# An antibody Fv against an Idiomarina four-helix bundle protein

The starting design is an antibody Fv that lies across the helices of a four-helix bundle protein from Idiomarina, using CDR-H2, CDR-H3 and all three light-chain loops. Every structure and binding change here comes from a computational model, not from measurement.

Target: MNYEKLWVWQQSTDLAIEIMELFKRFNHQPFYNQVSRCAISIPSNIAEGVTRDSQKDKRRMLIYAIGSAAELQTQIMLAQKMQWLSEKQAKDLLHRSKRIYVGLNRLKKRME

Starting design: VH: QVQLVQSGAEVKKPGSSVKVSCKASGYNFVRHPTNWVRQAPGQGLEYLGIINPRYDYTNYNEKFKGRVTITADKSTSTAYMELSSLRSEDTAVYYCARDPGTPVKDDDYSDVWGQGTMVTVSS VL: DVVMTQSPLSLPVTLGQPASISCRSSQSSEDPDYFIDIYWFQQRPGQSPRRLIYQDSNRDSGVPDRFSGSGSGTDFTLKISRVEAEDVGVYYCMQEYMDSYTFGQGTKLEIK

This is the structural model for those sequences.
Amino acid sequence: MNYEKLWVWQQSTDLAIEIMELFKRFNHQPFYNQVSRCAISIPSNIAEGVTRDSQKDKRRMLIYAIGSAAELQTQIMLAQKMQWLSEKQAKDLLHRSKRIYVGLNRLKKRME
Amino acid sequence: QVQLVQSGAEVKKPGSSVKVSCKASGYNFVRHPTNWVRQAPGQGLEYLGIINPRYDYTNYNEKFKGRVTITADKSTSTAYMELSSLRSEDTAVYYCARDPGTPVKDDDYSDVWGQGTMVTVSS
Amino acid sequence: DVVMTQSPLSLPVTLGQPASISCRSSQSSEDPDYFIDIYWFQQRPGQSPRRLIYQDSNRDSGVPDRFSGSGSGTDFTLKISRVEAEDVGVYYCMQEYMDSYTFGQGTKLEIK
Repeated sequence: MNYEKLWVWQQSTDLAIEIMELFKRFNHQPFYNQVSRCAISIPSNIAEGVTRDSQKDKRRMLIYAIGSAAELQTQIMLAQKMQWLSEKQAKDLLHRSKRIYVGLNRLKKRME
Repeated sequence: QVQLVQSGAEVKKPGSSVKVSCKASGYNFVRHPTNWVRQAPGQGLEYLGIINPRYDYTNYNEKFKGRVTITADKSTSTAYMELSSLRSEDTAVYYCARDPGTPVKDDDYSDVWGQGTMVTVSS
Repeated sequence: DVVMTQSPLSLPVTLGQPASISCRSSQSSEDPDYFIDIYWFQQRPGQSPRRLIYQDSNRDSGVPDRFSGSGSGTDFTLKISRVEAEDVGVYYCMQEYMDSYTFGQGTKLEIK
């Protein structure tokens, strides 16, 4: 419940929704499945981390979310290189994923 | 037409509170956070805070935390900023501004500002 | 706390000549723990502010291409390639970090 107040959860949730909407009619089903799962996993891992008992376990879930953010960045770059995204779309999505990545790292550091 | 319309000017006594409204029209209010900014006469811009109505999320400038409350009414597409324990230093024009959309999904991703609300705190 | 320092504070410019406004952040955009964005605003006399540049170098819709933003690390610049009479006003830089915003002091641009 209180994870809904976290900036990184809100931003990653919005990004996941936009990724799914952007690719919902995409013909390449394996890519759509991978990018959607990756995008969803970021807010999912944040939410799971809040339910953990120890700071060490919370930190581990944030590490998973960080990994998913880096994977998503790669998938966006692949879509850009395949010309499935415009330059503006790719730039916006990459910028937003980097903001989330940095925010997750700062939140993780608070769990030392 | 995309616009933000603010409530009218107010004259307040020190120690009282003021609540400024900001009504949005022509766009999806819930999808765009609203910022609040003020400008004292002859001075620069000063950030107060932001509301994201989708998540009922607010973030305030630490200088005003405890005195400022930002809220939104989704059914009327209206944001509100309330500043309590007013001082003469709070005399300023108060602006609301829409955080813009994204180039991914929105044609209209420019910012939009309200016309400003003059609040005068007289001793 | 973040401090944004603009220079110069007053900028008289000859019509048709270039203008340059600097903004320095107390936080670096190259620090991996801090991902910051710089925005530039114009406030014409008697008007509400208007955003010109978002996320360091992107022009808003309808902003003339004579306006450009650049910079990295702690130092950022707004350039106007050819100043026009309508450019008179006060220019503000602003730093954004995780929905926390800080304005510079402003630079008043005047025609000589």

Numbering is sequential along each chain; binder residues carry VH or VL, and unprefixed residues are the target's. In CDR-H2, VH Y55 rests against W9, Q10 and D14, while CDR-H3 reaches E21, Q89, D92 and L93. The light chain covers a largely basic stretch, with VL F35 lying on H95, K98, R99 and V102, and VL D33 pairing with K109.

1. The first variant combines VH R54K, at a CDR-H2 salt bridge to D14, with VL M98E, where a CDR-L3 methionine leans on W7. It is predicted to outperform the starting design and becomes the incumbent. The lysine keeps the bridge, and the glutamate stays against W7 while pairing with R106. That added charge pair is the likeliest benefit, though neither mutation is tested alone.

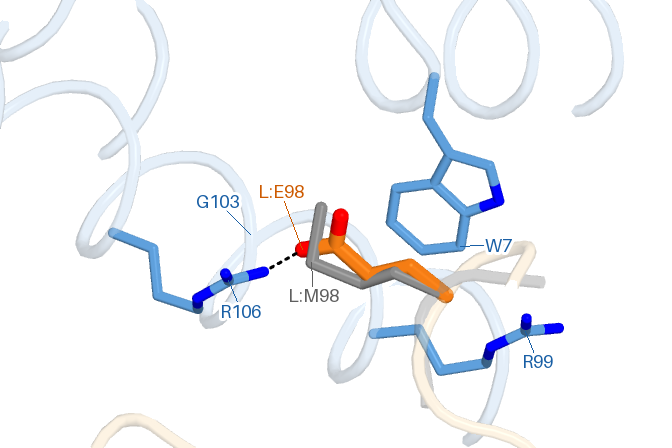
VL M98E beside W7 and R106, with the old side chain gray, the new one orange and target residues blue. Each close-up shows one of several predicted models, with close polar atoms joined by dashes; the discussion ignores those that don't recur across predictions.

2. VH D56R changes a residue whose backbone bonds to K5, VL F35W enlarges the ring lying on H95, K98, R99 and V102, and VL Y54Q replaces a framework tyrosine grazing K88. Together they are predicted to make a poorer binder, so the incumbent stays. The backbone bond and ring contacts survive, but the glutamine leaves the target and VH Y55 loses its own backbone bond to K5, which may account for the decline.

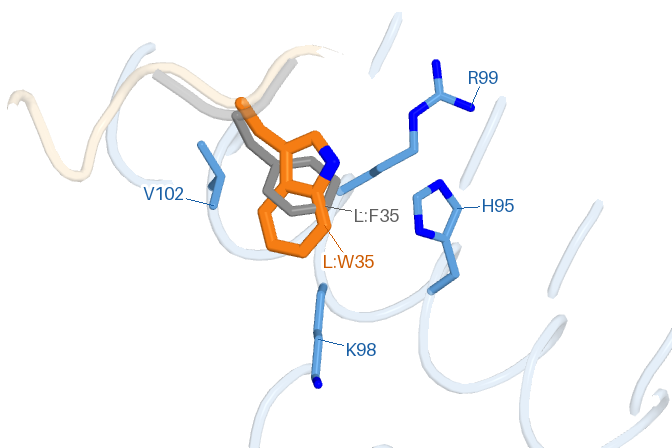
VL F35W among H95, K98, R99 and V102.

3. VH Y57D replaces a ring resting on K5, and VH D106T removes a CDR-H3 salt bridge to K88. The pair is expected to weaken the complex greatly and is dropped. The model cannot place this variant reliably, so there are no new contacts to interpret. Losing either the ring or the charge could be responsible.

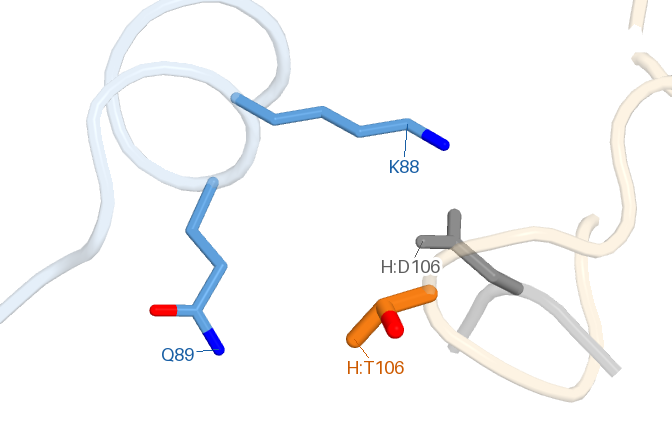
VH D106T near K88 and Q89, with the variant laid onto the earlier design's pose.

4. VH K105F replaces a CDR-H3 lysine that, in the incumbent, only brushes E18. The computed effect is favorable, and the mutation is kept. The phenylalanine lies against both E18 and E21. Lysine might seem the natural partner for glutamates, but their methylene groups also offer a packing surface, which the ring probably uses better.

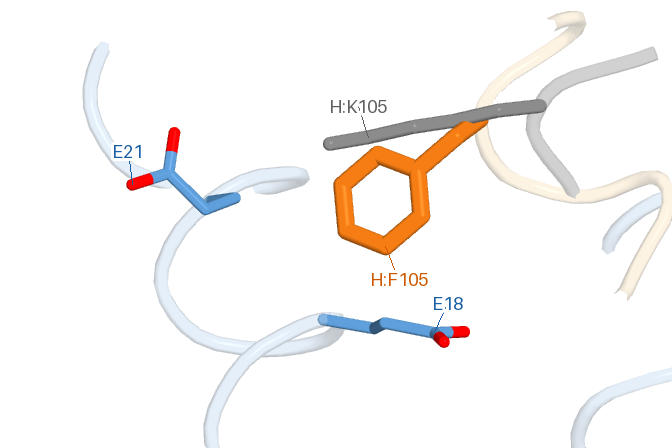
VH K105F beside E18 and E21.

5. VH Y55H alters the tyrosine that covers W9 and Q10 and hydrogen-bonds to D14. With it come VH Y57F, against K5, and VL Y34T, at the edge of V102 and R106. This variant is predicted to fall far short of the incumbent and is discarded. Histidine still bonds to D14 but packs only against Q10, where the phenylalanine also settles, and the loop's backbone bonds to K5 disappear. A loosened CDR-H2 seems the main cost.

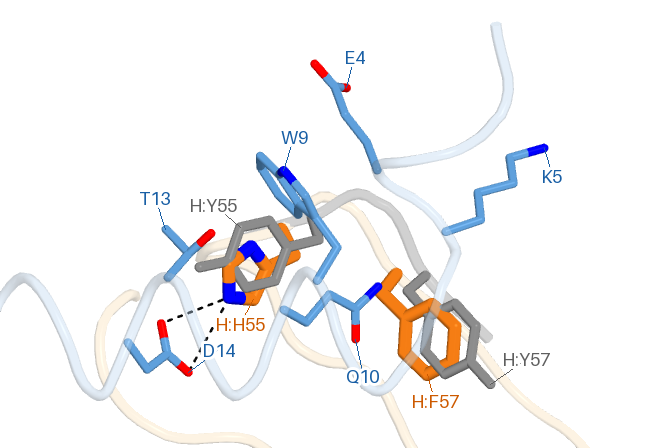
VH Y55H and VH Y57F with K5, W9, Q10 and D14.

6. VH T102F removes a hydrogen bond to E18, VL D33E lengthens the acid paired with K109, and VL Y34F trims a ring skimming V102 and R106. The prediction is a poorer binder, and none is retained. VH F102 finds R96, but VL E33 loses K109 and VL F34 makes no lasting contact. The new packing apparently cannot repay the lost polar interactions.

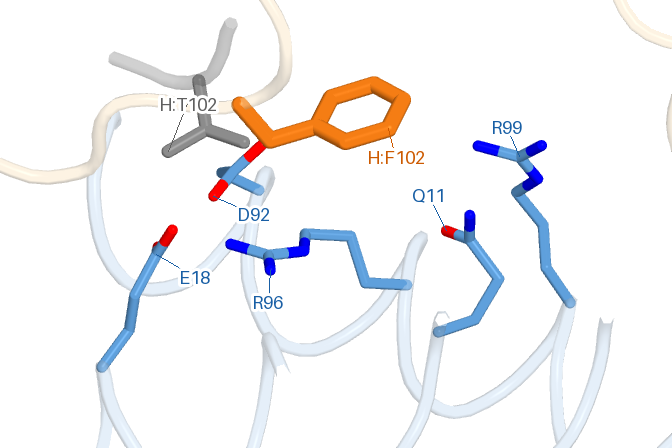
VH T102F near E18, D92 and R96.

7. VH G101K adds a side chain where there is no stable contact, VH P103S replaces a proline against K88 and D92, and VL E96Q neutralizes the partner of R99. The set is expected to strengthen the complex and is carried forward. Although the R99 bridge goes, VH K101 pairs with D14 and VH S103 hydrogen-bonds to E18. VH T102 switches from E18 to D92, and the VH V104 backbone picks up E18, suggesting that CDR-H3 as a whole is better seated.

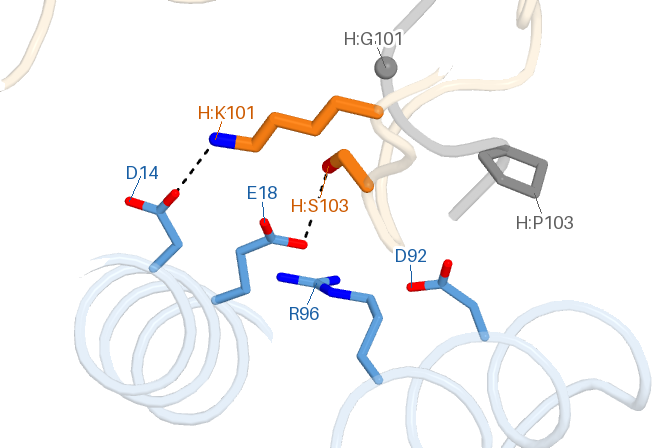
VH P103S and VH G101K with D14, E18 and D92, the old binder laid onto the new pose.

8. VH V104Y enlarges a valine nestled among E18, Q89 and L93, while VL F35H changes the ring spanning H95, K98, R99 and V102. The modelled effect is strongly unfavorable, and the incumbent stands. The tyrosine reaches L22 and bonds to Q89, but gives up L93 and the backbone bonds to E18 and D92. The histidine only grazes H95 and R99. Either disruption could explain the drop.

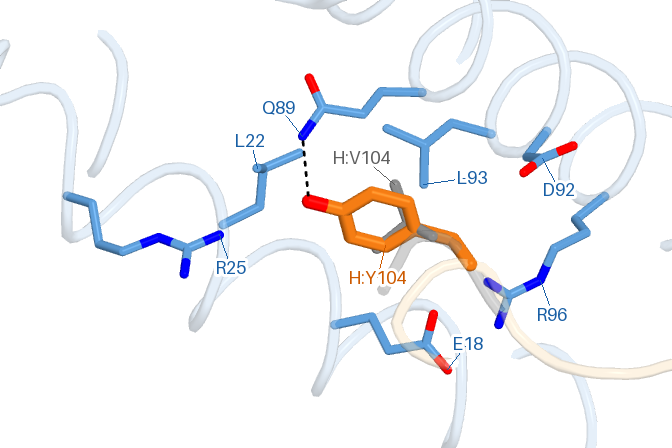
VH V104Y among E18, L22, Q89, D92 and L93.

9. VH Y109K replaces a tyrosine against K88, and VL D99P an aspartate against W7. The variant is predicted to underperform the incumbent and is set aside. The lysine scarcely meets K88, perhaps through charge repulsion, and the proline leaves W7. The bridge from VH K101 to D14 also goes, so the cost may be spread across several loops.

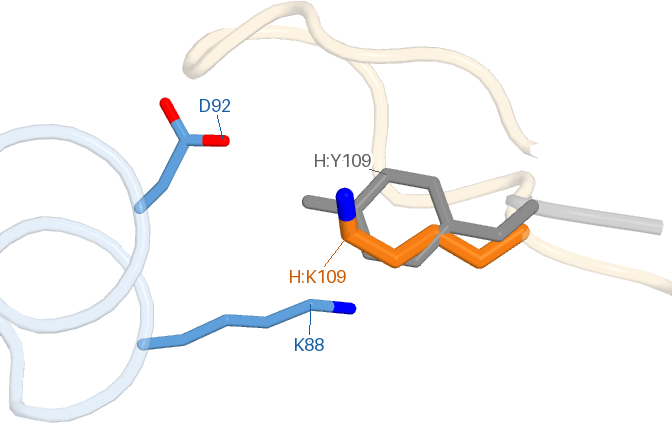
VH Y109K near K88 and D92.

10. Three side chains shrink: VH Y55T over W9, Q10 and D14, VH V104S among E18, Q89 and L93, and VL Y97Q against R106. They are predicted to leave a much poorer binder and are not kept. The serine preserves most of the valine's contacts and adds a bond to E18. The threonine, however, holds only Q10, and the glutamine hardly reaches R106. Loss of the VH Y55 ring is the leading suspect.

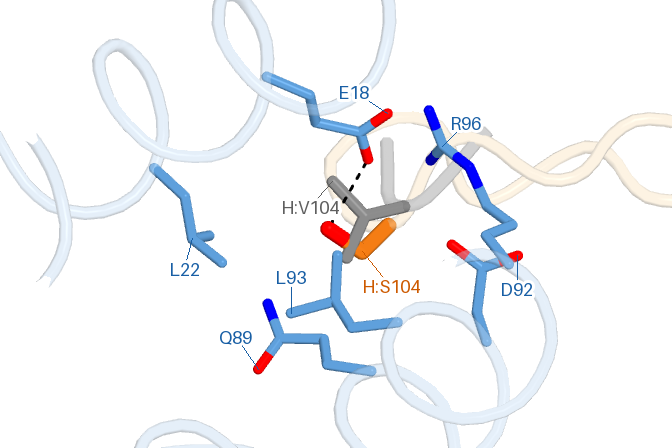
VH V104S with E18, Q89, D92 and L93.

11. VH S103G removes the side chain that hydrogen-bonds to E18. This is expected to weaken the complex, so serine stays. Glycine makes only glancing contacts, and VH K101 again loses D14. The hydroxyl probably helps position the loop, and glycine may also make it too flexible.

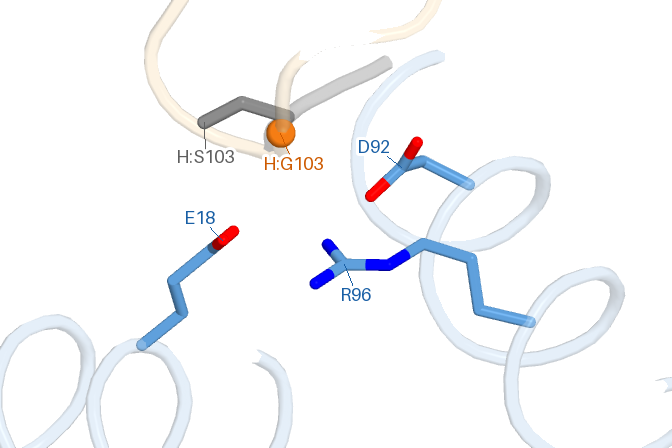
VH S103G near E18, D92 and R96.

12. VL Y34V replaces a CDR-L1 tyrosine that now just brushes V102. The variant is predicted to perform about like the incumbent, which remains in place. Valine makes no persistent contact, and there seems to be little to lose here in this background.

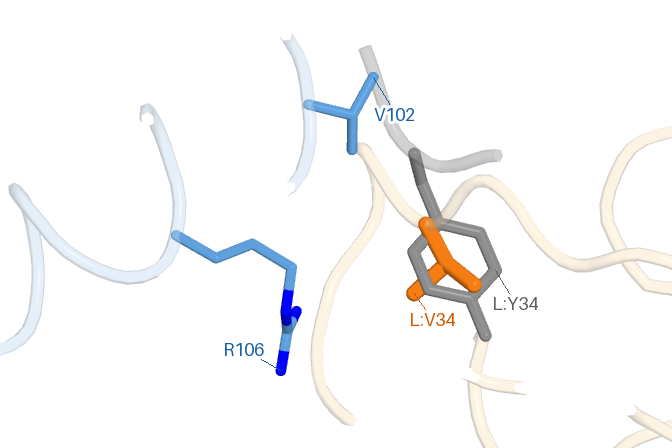
VL Y34V near V102 and R106.

13. VL Y97V shortens the CDR-L3 residue lying on R106, while VL E30D and VL Y101K change positions with no stable target contact. The prediction is a better binder, which becomes the incumbent. The valine only skims R106, and VL Y34 now packs there instead; the other two remain off the target. CDR-H3 actually loses its bridge to D14 and hydrogen bonds to D92, so the contacts do not readily explain the gain.

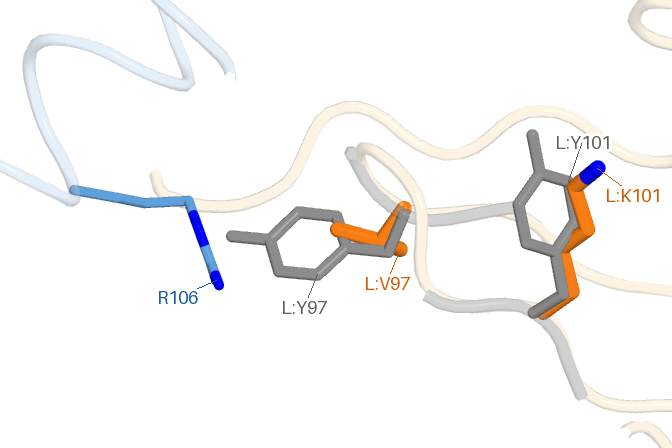
VL Y97V and VL Y101K with R106.

14. VH Y55N changes only the tyrosine that covers W9, Q10 and D14. It is expected to weaken the complex severely and is rejected. Asparagine barely reaches Q10, the D14 hydrogen bond goes, and both VH N55 and VH D56 lack the backbone bonds to K5. The tyrosine appears to anchor the loop, consistent with the histidine and threonine variants.

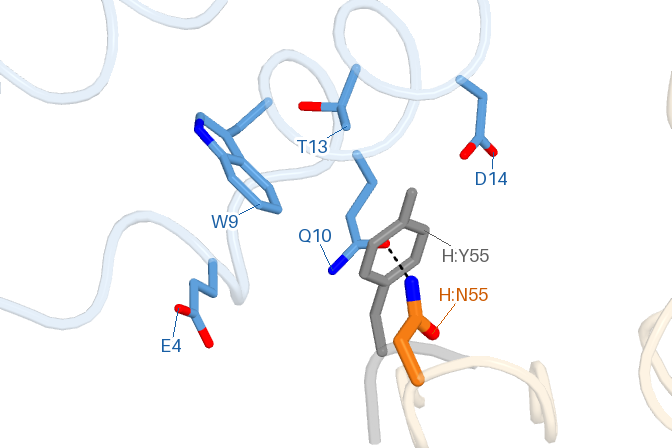
VH Y55N with W9, Q10 and D14.

15. VL V97Y restores the original tyrosine where valine skims R106. The computed effect is unfavorable, so valine is retained. The tyrosine packs against R106 and hydrogen-bonds to it, but VL Y34 loses its place there. The two rings may compete for one arginine, and this reversal suggests that valine contributes to the gain in variant 13.

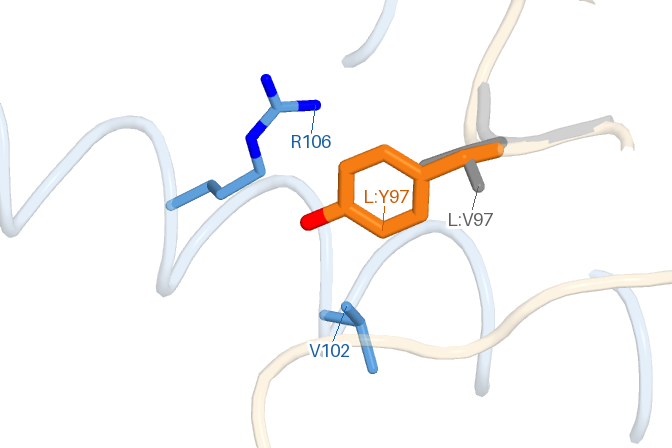
VL V97Y beside V102 and R106.

The best design is variant 13, predicted to bind far better than the start. It carries VH R54K, VH G101K, VH P103S and VH K105F, together with VL E30D, VL E96Q, VL Y97V, VL M98E and VL Y101K.

Final design: VH: QVQLVQSGAEVKKPGSSVKVSCKASGYNFVRHPTNWVRQAPGQGLEYLGIINPKYDYTNYNEKFKGRVTITADKSTSTAYMELSSLRSEDTAVYYCARDPKTSVFDDDYSDVWGQGTMVTVSS VL: DVVMTQSPLSLPVTLGQPASISCRSSQSSDDPDYFIDIYWFQQRPGQSPRRLIYQDSNRDSGVPDRFSGSGSGTDFTLKISRVEAEDVGVYYCMQQVEDSKTFGQGTKLEIK

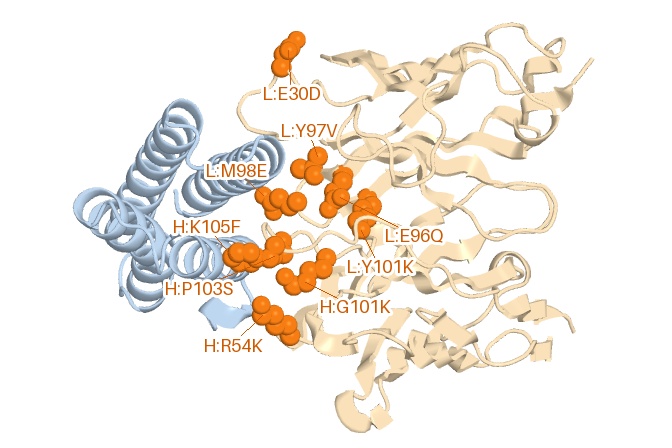
The final complex, with the target pale blue, the binder pale orange and side chains that differ from the start as orange spheres.

For this target, the predictions most clearly favor tyrosine at VH 55, covering W9 and Q10 and bonding to D14, with a basic neighbor at VH 54 sharing that aspartate. In CDR-H3 they favor serine at VH 103 beside E18 and phenylalanine at VH 105 across E18, E21 and L22. At VL 97, compact valine is preferred to tyrosine, even though it touches less.

Combined mutations give more tentative support to valine at VH 104, tyrosines at VH 57 and VH 109, phenylalanine at VL 35, and acids facing the basic helix: aspartate at VL 33 for K109 and glutamate at VL 98 for R106. The changes to avoid, by these predictions, are shrinking VH Y55, stripping VH S103 to glycine and returning a large ring to VL 97.